# A nanobody against a bacterial carbonic anhydrase

The target, a bacterial carbonic anhydrase: MSHGKFASLITCMDGRVQNAGNEFMKKTFNVDYVDVITEPGPNKILSENNLNAIVDNIYKRVDVSVFSHGSDVIAVAGHYDCAGNPVNKETQDIQTANAAKLIKAKFPDKKVIGLWIDKDFKTAEIIYTAE

The starting nanobody, numbered sequentially along its chain: QVQLVESGGGLVRTGGSLRLSCAASGSSYSILAMKWYRQAPGLQREWIATIYRKGKVSYASSVEGRFTGSRENEETVYLYLNNLEPEDTAVYYCEVRVMGSAADYWGQGTQVTVSS

Predicted starting complex, target first:
Amino acid sequence: MSHGKFASLITCMDGRVQNAGNEFMKKTFNVDYVDVITEPGPNKILSENNLNAIVDNIYKRVDVSVFSHGSDVIAVAGHYDCAGNPVNKETQDIQTANAAKLIKAKFPDKKVIGLWIDKDFKTAEIIYTAE
Amino acid sequence: QVQLVESGGGLVRTGGSLRLSCAASGSSYSILAMKWYRQAPGLQREWIATIYRKGKVSYASSVEGRFTGSRENEETVYLYLNNLEPEDTAVYYCEVRVMGSAADYWGQGTQVTVSS
Repeated sequence: MSHGKFASLITCMDGRVQNAGNEFMKKTFNVDYVDVITEPGPNKILSENNLNAIVDNIYKRVDVSVFSHGSDVIAVAGHYDCAGNPVNKETQDIQTANAAKLIKAKFPDKKVIGLWIDKDFKTAEIIYTAE
Repeated sequence: QVQLVESGGGLVRTGGSLRLSCAASGSSYSILAMKWYRQAPGLQREWIATIYRKGKVSYASSVEGRFTGSRENEETVYLYLNNLEPEDTAVYYCEVRVMGSAADYWGQGTQVTVSS
């Protein structure tokens, strides 16, 4: 049985972004814990909407966060200078928004957002909220 | 493979009520949630309710207060449709989420038709 409130964060494995993403989720959604689910450039991976083992594993971990921990908010993040997704912010924001839409389709009763973690690796902003 | 069977649809007059059921079978996986969707002619499929394993139900705003979801057991859920209006006419689908699979399992749907 889990104590406290959880949110789910799908973000890059890049060590530079971990504090920013975690703190943003805690502060913005008033949660005690953040379940962090990483891949190199997961906004790109999910936005491609491919059936593969990596995508399956991302969603299985989101399932643990939502159904075992009770997370009501799911975020997917892009970030500046991502080795796994080496494209500009404009392109990443489109991918992040598309990833958020796909996540919302699987979790329609959850709040799903897209984040950008900026070049200082400290500032995070919501760039998309899925309907 | 999970098999889903929806039932309980039919023709009903405005203001009437129906009970839809969804039964899952053949699953070797734990069922995490069972969801209801509907699709009216010419429209995209609309999420309407999620029924969690322990009985919590989340609703779309379009149906909250009129529709009630419940779980009979781990494999069977109901959706009670009350105060039906012609705009509720649609094929109603059940979907199941199972532990350890990212796949979505869908039923064939059951038709609800609400006449004036």

Every structure and change in binding described here was computed, not measured.

## 1. A33M and R97F

The paired swaps A33M and R97F were expected to weaken binding greatly. In the starting nanobody, A33 in CDR1 rested against the target's F67, and R97 in CDR3 formed a salt bridge with the target's D63. The variant could not be placed reliably on the target. Methionine may have crowded a site suited to alanine, and phenylalanine could not replace a charge pair, but their effects were inseparable. The starting design was kept.

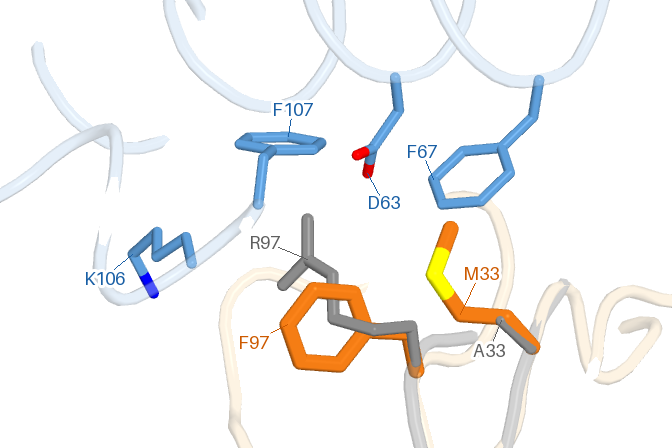
A33M and R97F, laid onto the earlier pose near target D63, F67, K106 and F107, with old side chains gray, new ones orange and target residues blue. Here and below, any dashes link polar atoms that lie close in one sampled model; the text goes by what most predictions agree on, which may be fewer bonds.

## 2. S101K and D104Y

With S101K and D104Y in CDR3, binding was predicted to be poorer. Serine and lysine at position 101 both merely grazed the target's K60. D104, however, had formed a salt bridge with the target's K106, whereas tyrosine only brushed D63, K106 and F107. Trading a charge pair for glancing contacts was a plausible cost, though the lysine may have contributed. Neither swap was retained.

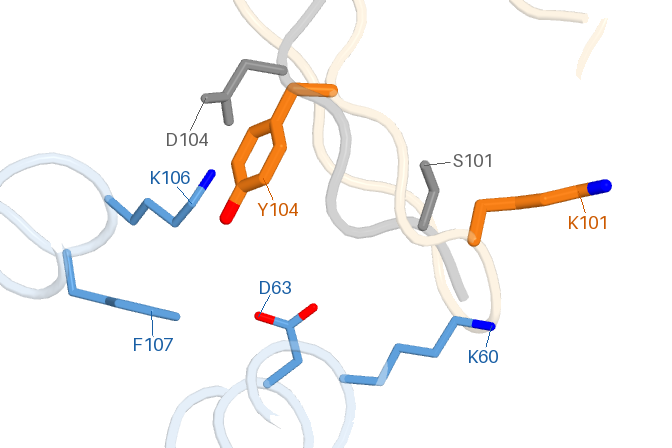
S101K and D104Y beside target K60, D63, K106 and F107.

## 3. Y52M and G100F

In the computational screen, Y52M with G100F was predicted to weaken binding sharply. Y52 in CDR2 had lain against the target's F67 and D109 and hydrogen-bonded to D109 and K110, while G100 in CDR3 had scarcely reached K60. No dependable pose emerged for the variant. Methionine lacks tyrosine's ring and hydroxyl, and phenylalanine restricts a backbone that glycine leaves flexible, so either swap could have been responsible. Both were dropped.

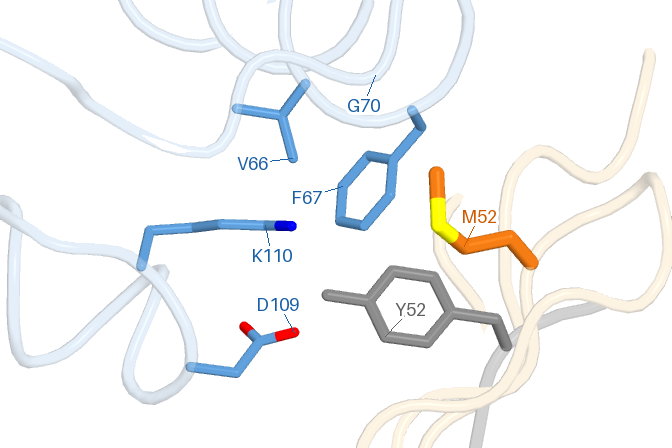
Y52M with target V66, F67, G70, D109 and K110.

## 4. L32R

The expectation for L32R in CDR1 was stronger binding. Like leucine, arginine packed against the target's D63 and F67. Its long stem can cover an aromatic ring while its positive tip may suit an acidic neighbor, but no salt bridge appeared, and the contacts alone did not explain the gain. This variant became the best design so far.

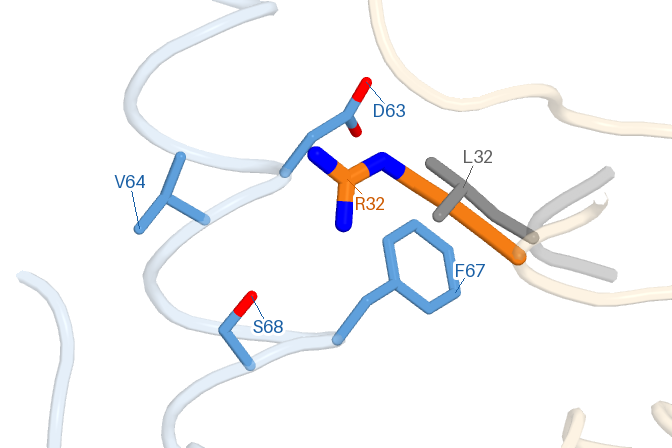
L32R beside target D63, V64, F67 and S68.

## 5. S101K

When S101K alone was added, modelled binding was poorer. The CDR3 serine had lightly touched the target's K60 and D63, and the lysine found no lasting partner. An unpaired positive charge near K60 may have been unfavorable in this setting. Serine stayed.

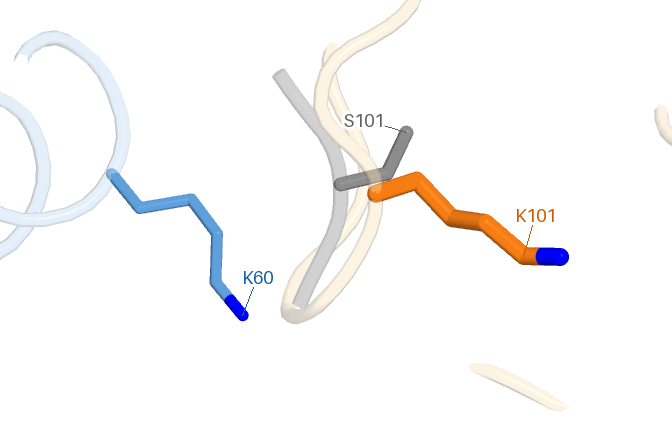
S101K near target K60.

## 6. S28T and M99F

The screen predicted that S28T with M99F would strengthen binding. Position 28 in CDR1 had no persistent target contact before or after. In CDR3, M99 had likewise been unengaged, but F99 settled against the target's D63, V64 and F67, where a rigid ring could cover a largely nonpolar patch of helix.

Other nanobody contacts shifted too. K35 packed against the target's P108, framework Y37 hydrogen-bonded to the backbone of A105, and R97 packed against K106. R32 lost its packing with the target's D63, as did A102 with D56. F99 was the likelier source of the gain, although it was not tested alone. Both swaps were carried forward.

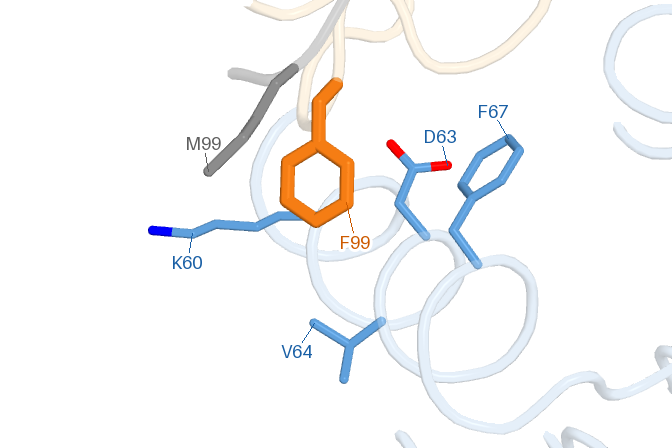
M99F with target K60, D63, V64 and F67, the old binder laid onto the new pose.

## 7. Y52T and S101T

Together, Y52T and S101T were expected to weaken binding severely. Y52 had packed against the target's F67 and D109 and hydrogen-bonded to D109, while S101 had only skimmed D56, Y59 and D63. The variant's placement was too uncertain to assign contacts. Threonine keeps a hydroxyl but lacks tyrosine's reach and flat face, which made position 52 the stronger suspect without clearing S101T. Neither swap was kept.

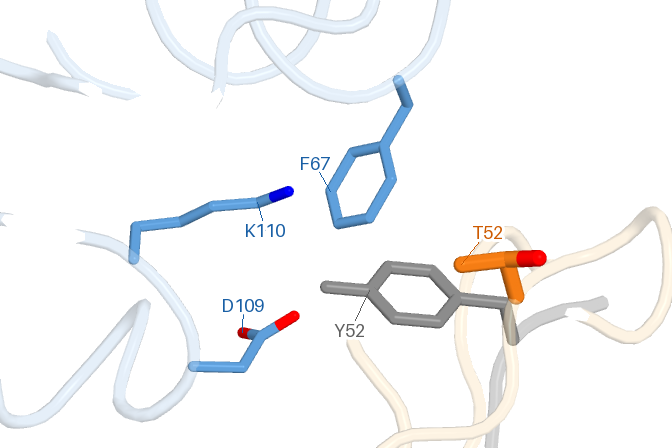
Y52T with target F67, D109 and K110.

## 8. S101K

With S101K made in the design that now carried T28 and F99, binding was predicted to be better. Where serine had grazed the target's D56, Y59 and D63, lysine formed a salt bridge with D56. This apparently outweighed the nanobody's R97 coming near the like-charged K106 of the target.

The same swap had fared worse in variant 5, where it found no partner. The intervening swaps had probably repositioned CDR3, bringing D56 within reach. K101 joined the best design so far.

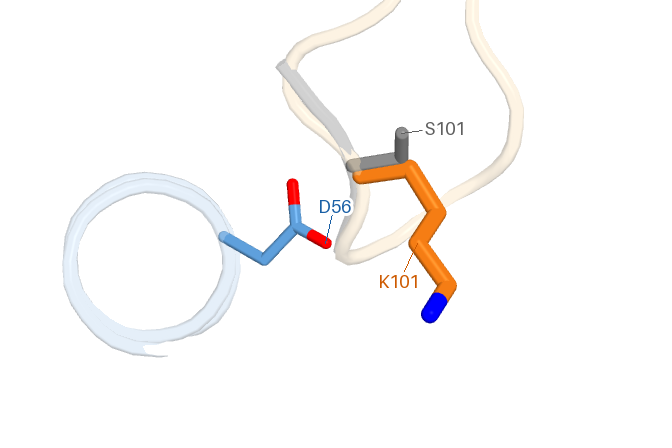
S101K and target D56.

## 9. Y52D

Screened alone, Y52D was predicted to weaken binding greatly. Tyrosine's packing against the target's F67 and D109 and its hydrogen bond to D109 gave way to a model with no reliable pose. Aspartate removed the ring and would have put a negative charge near D109. Methionine and threonine had also fared badly in paired swaps, so loss of the aromatic side chain was the simplest shared explanation. Y52 was retained.

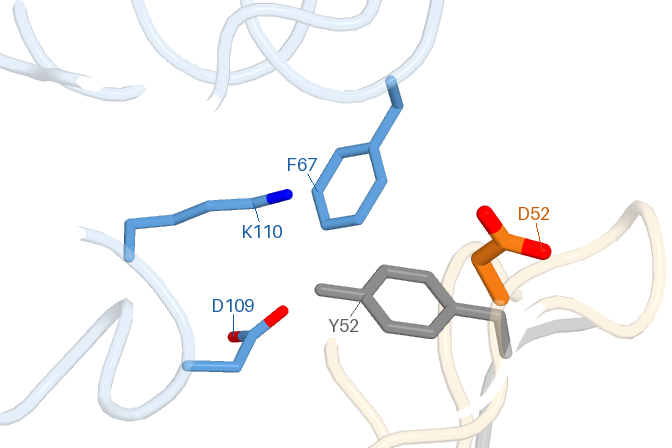
Y52D with target F67, D109 and K110.

## 10. S58K and V98K

The combination of S58K and V98K was expected to strengthen binding. In CDR2, K58 kept serine's packing against the target's D109 but lost the hydrogen bond. In CDR3, K98 touched the target's D63 as faintly as valine had.

Neither lysine made a salt bridge, though both added positive charge near acidic residues. Like-charge encounters also disappeared between the nanobody's K56 and the target's K110, and between R97 and the target's K106. A better overall charge arrangement may have accounted for the gain, which could not be assigned to either swap. Both were carried forward.

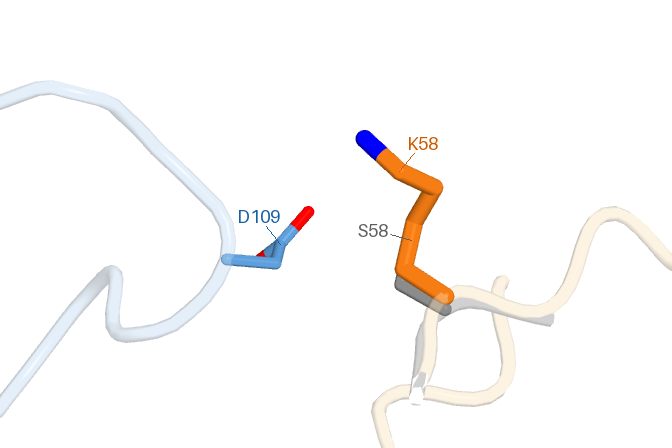
S58K beside target D109.

## 11. A102Y and D104E

With A102Y and D104E in CDR3, modelled binding was far poorer. A102 had packed against the target's Y59 and used its backbone to hydrogen-bond to D56 and K106. Tyrosine spread across L51, D56, Y59 and K106 but lost those bonds. E104 preserved the salt bridge to the target's K106.

Elsewhere, K101 lost its salt bridge to the target's D56, and Y37 its bond to the backbone of A105. K58 paired with the target's D72 but also approached the like-charged K110. The larger side chains probably displaced the loop, and broader packing did not compensate. Both swaps were discarded.

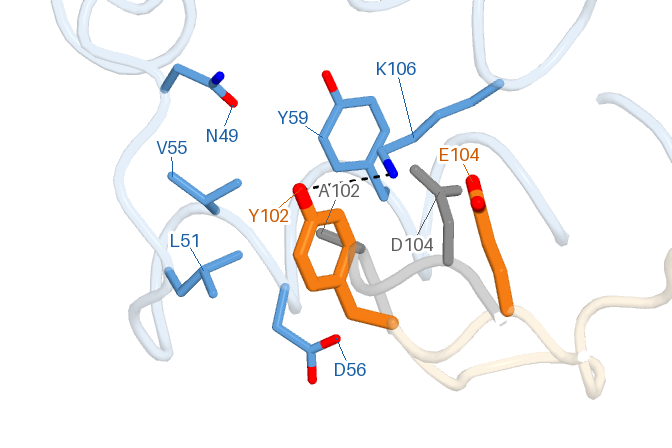
A102Y and D104E with target N49, L51, V55, D56, Y59 and K106.

## 12. K58Q and G100F

In the screen, K58Q with G100F was predicted to weaken binding sharply. Q58 still packed against the target's D109, though without a complementary charge. F100 kept glycine's backbone hydrogen bond to the target's D63 and added packing against K60 and V64.

However, the nanobody's A33 left the target's F67, and Y37 lost its bond to A105. R97 shifted its packing from the target's K106 to D63, while its charge came close to that of K106. A new salt bridge from the nanobody's K56 to the target's D72 did not rescue the variant. These scattered changes suggested a less favorable seating, to which either swap could have contributed. Neither was kept.

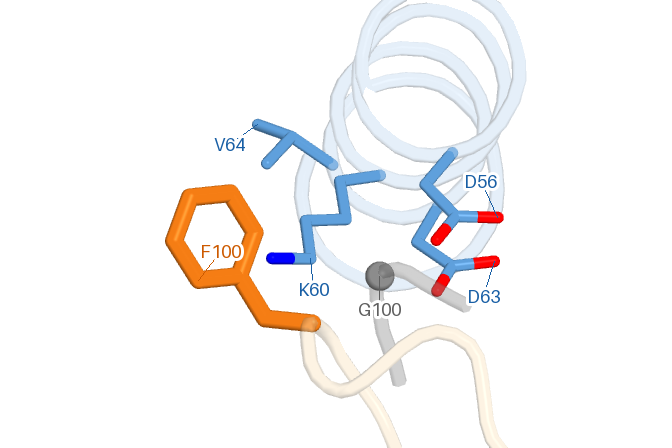
G100F with target D56, K60, D63 and V64.

## 13. F99L and G100R

The CDR3 swaps F99L and G100R were expected to weaken binding greatly. F99 had covered the target's D63, V64 and F67, and the backbone of G100 had hydrogen-bonded to D63. The variant yielded no trustworthy pose. Leucine offered less surface than the ring, and arginine added bulk and positive charge near the target's K60. Every replacement of G100 had fared badly, though always alongside another swap. F99 and G100 remained.

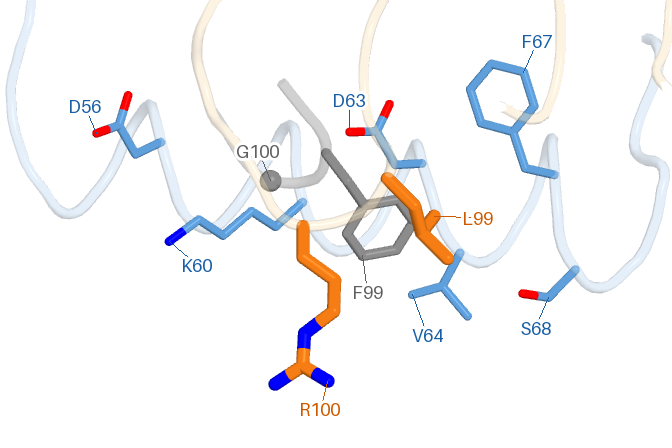
F99L and G100R with target D56, K60, D63, V64, F67 and S68.

## 14. R97Y

With R97Y alone, binding was predicted to be far poorer. Arginine had formed a salt bridge with the target's D63 and packed against K106. Tyrosine hydrogen-bonded to D63 and packed against D63, F67, K106 and F107. The nanobody's F99 meanwhile lost the target's F67 and gained K60, and K101 made a backbone hydrogen bond to the target's K106.

Wider contact thus seemed a poor exchange for the charge pair and the original seating of F99. Loss of the positive charge would also fit the outcome with R97F in variant 1. Arginine was retained.

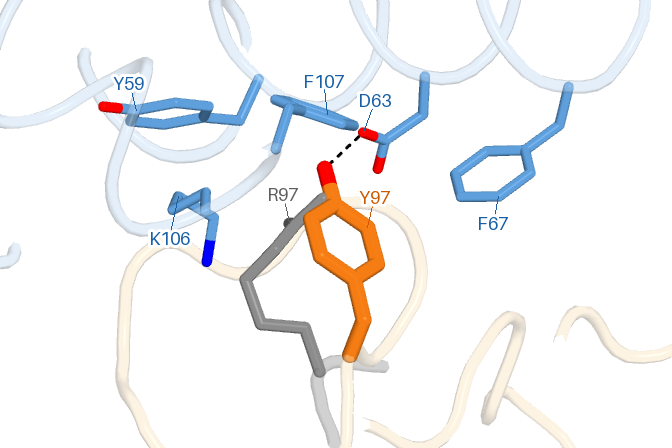
R97Y with target Y59, D63, F67, K106 and F107.

## 15. R97Y and D104G

The screen predicted that R97Y with D104G would weaken binding. Y97 packed only against the target's K106, and G104 made no lasting contact, so the salt bridges to D63 and K106 were both gone. The nanobody also lost the hydrogen bonds from Y37 to the target's A105 and from A102 to K106, and K58 approached the like-charged K110. As before, F99 gained the target's K60, and K101 a backbone bond to K106. The decline was smaller than with R97Y alone, which the contacts did not explain. Neither swap was adopted.

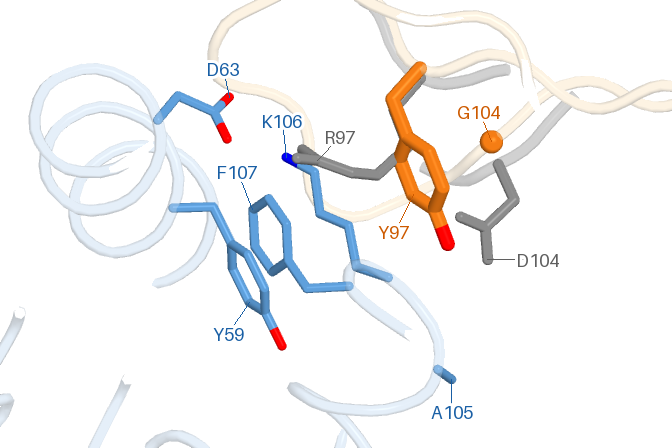
R97Y and D104G with target Y59, D63, A105, K106 and F107.

## The best design and what the target favored

The best design overall was variant 10, carrying S28T, L32R, S58K, V98K, M99F and S101K. It had a confidently modelled interface and was predicted to bind far better than the starting nanobody.

Its sequence: QVQLVESGGGLVRTGGSLRLSCAASGSTYSIRAMKWYRQAPGLQREWIATIYRKGKVKYASSVEGRFTGSRENEETVYLYLNNLEPEDTAVYYCEVRKFGKAADYWGQGTQVTVSS

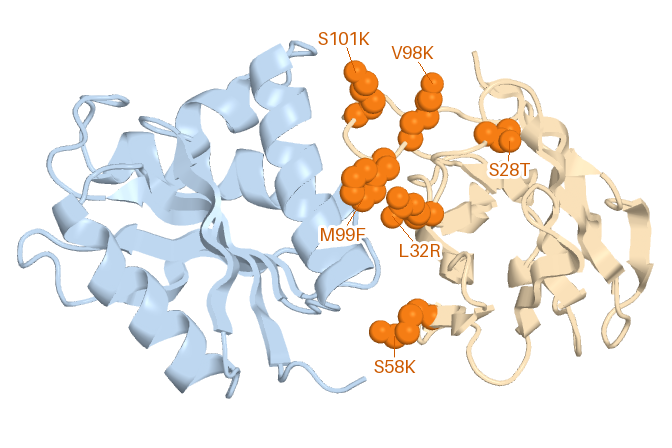
The whole final complex, with the target pale blue, the nanobody pale orange and side chains that differ from the start as orange spheres.

The predictions favored matched charges in CDR3: arginine at 97 for the target's D63, an acidic residue at 104 for K106, and lysine at 101 once the loop could reach D56. They also favored aromatic rings around the target's F67, with the nanobody's F99 covering the neighboring V64 and its Y52 hydrogen-bonding to D109 and K110. R32 and A33 completed the packing against F67. Along the target's A105–D109 stretch, the nanobody's K35 and Y37 bonded to the backbone, while W47 and K58 supplied packing. Lysines at 58 and 98 were favored as a pair.

Small residues appeared preferable at nanobody positions 100 and 102, whose backbones bonded to the target, although that evidence came from paired swaps. The predictions argued against removing the ring of Y52, replacing the salt-bridging R97 or D104 with neutral residues, and adding bulk that gained local contact at the expense of established interactions.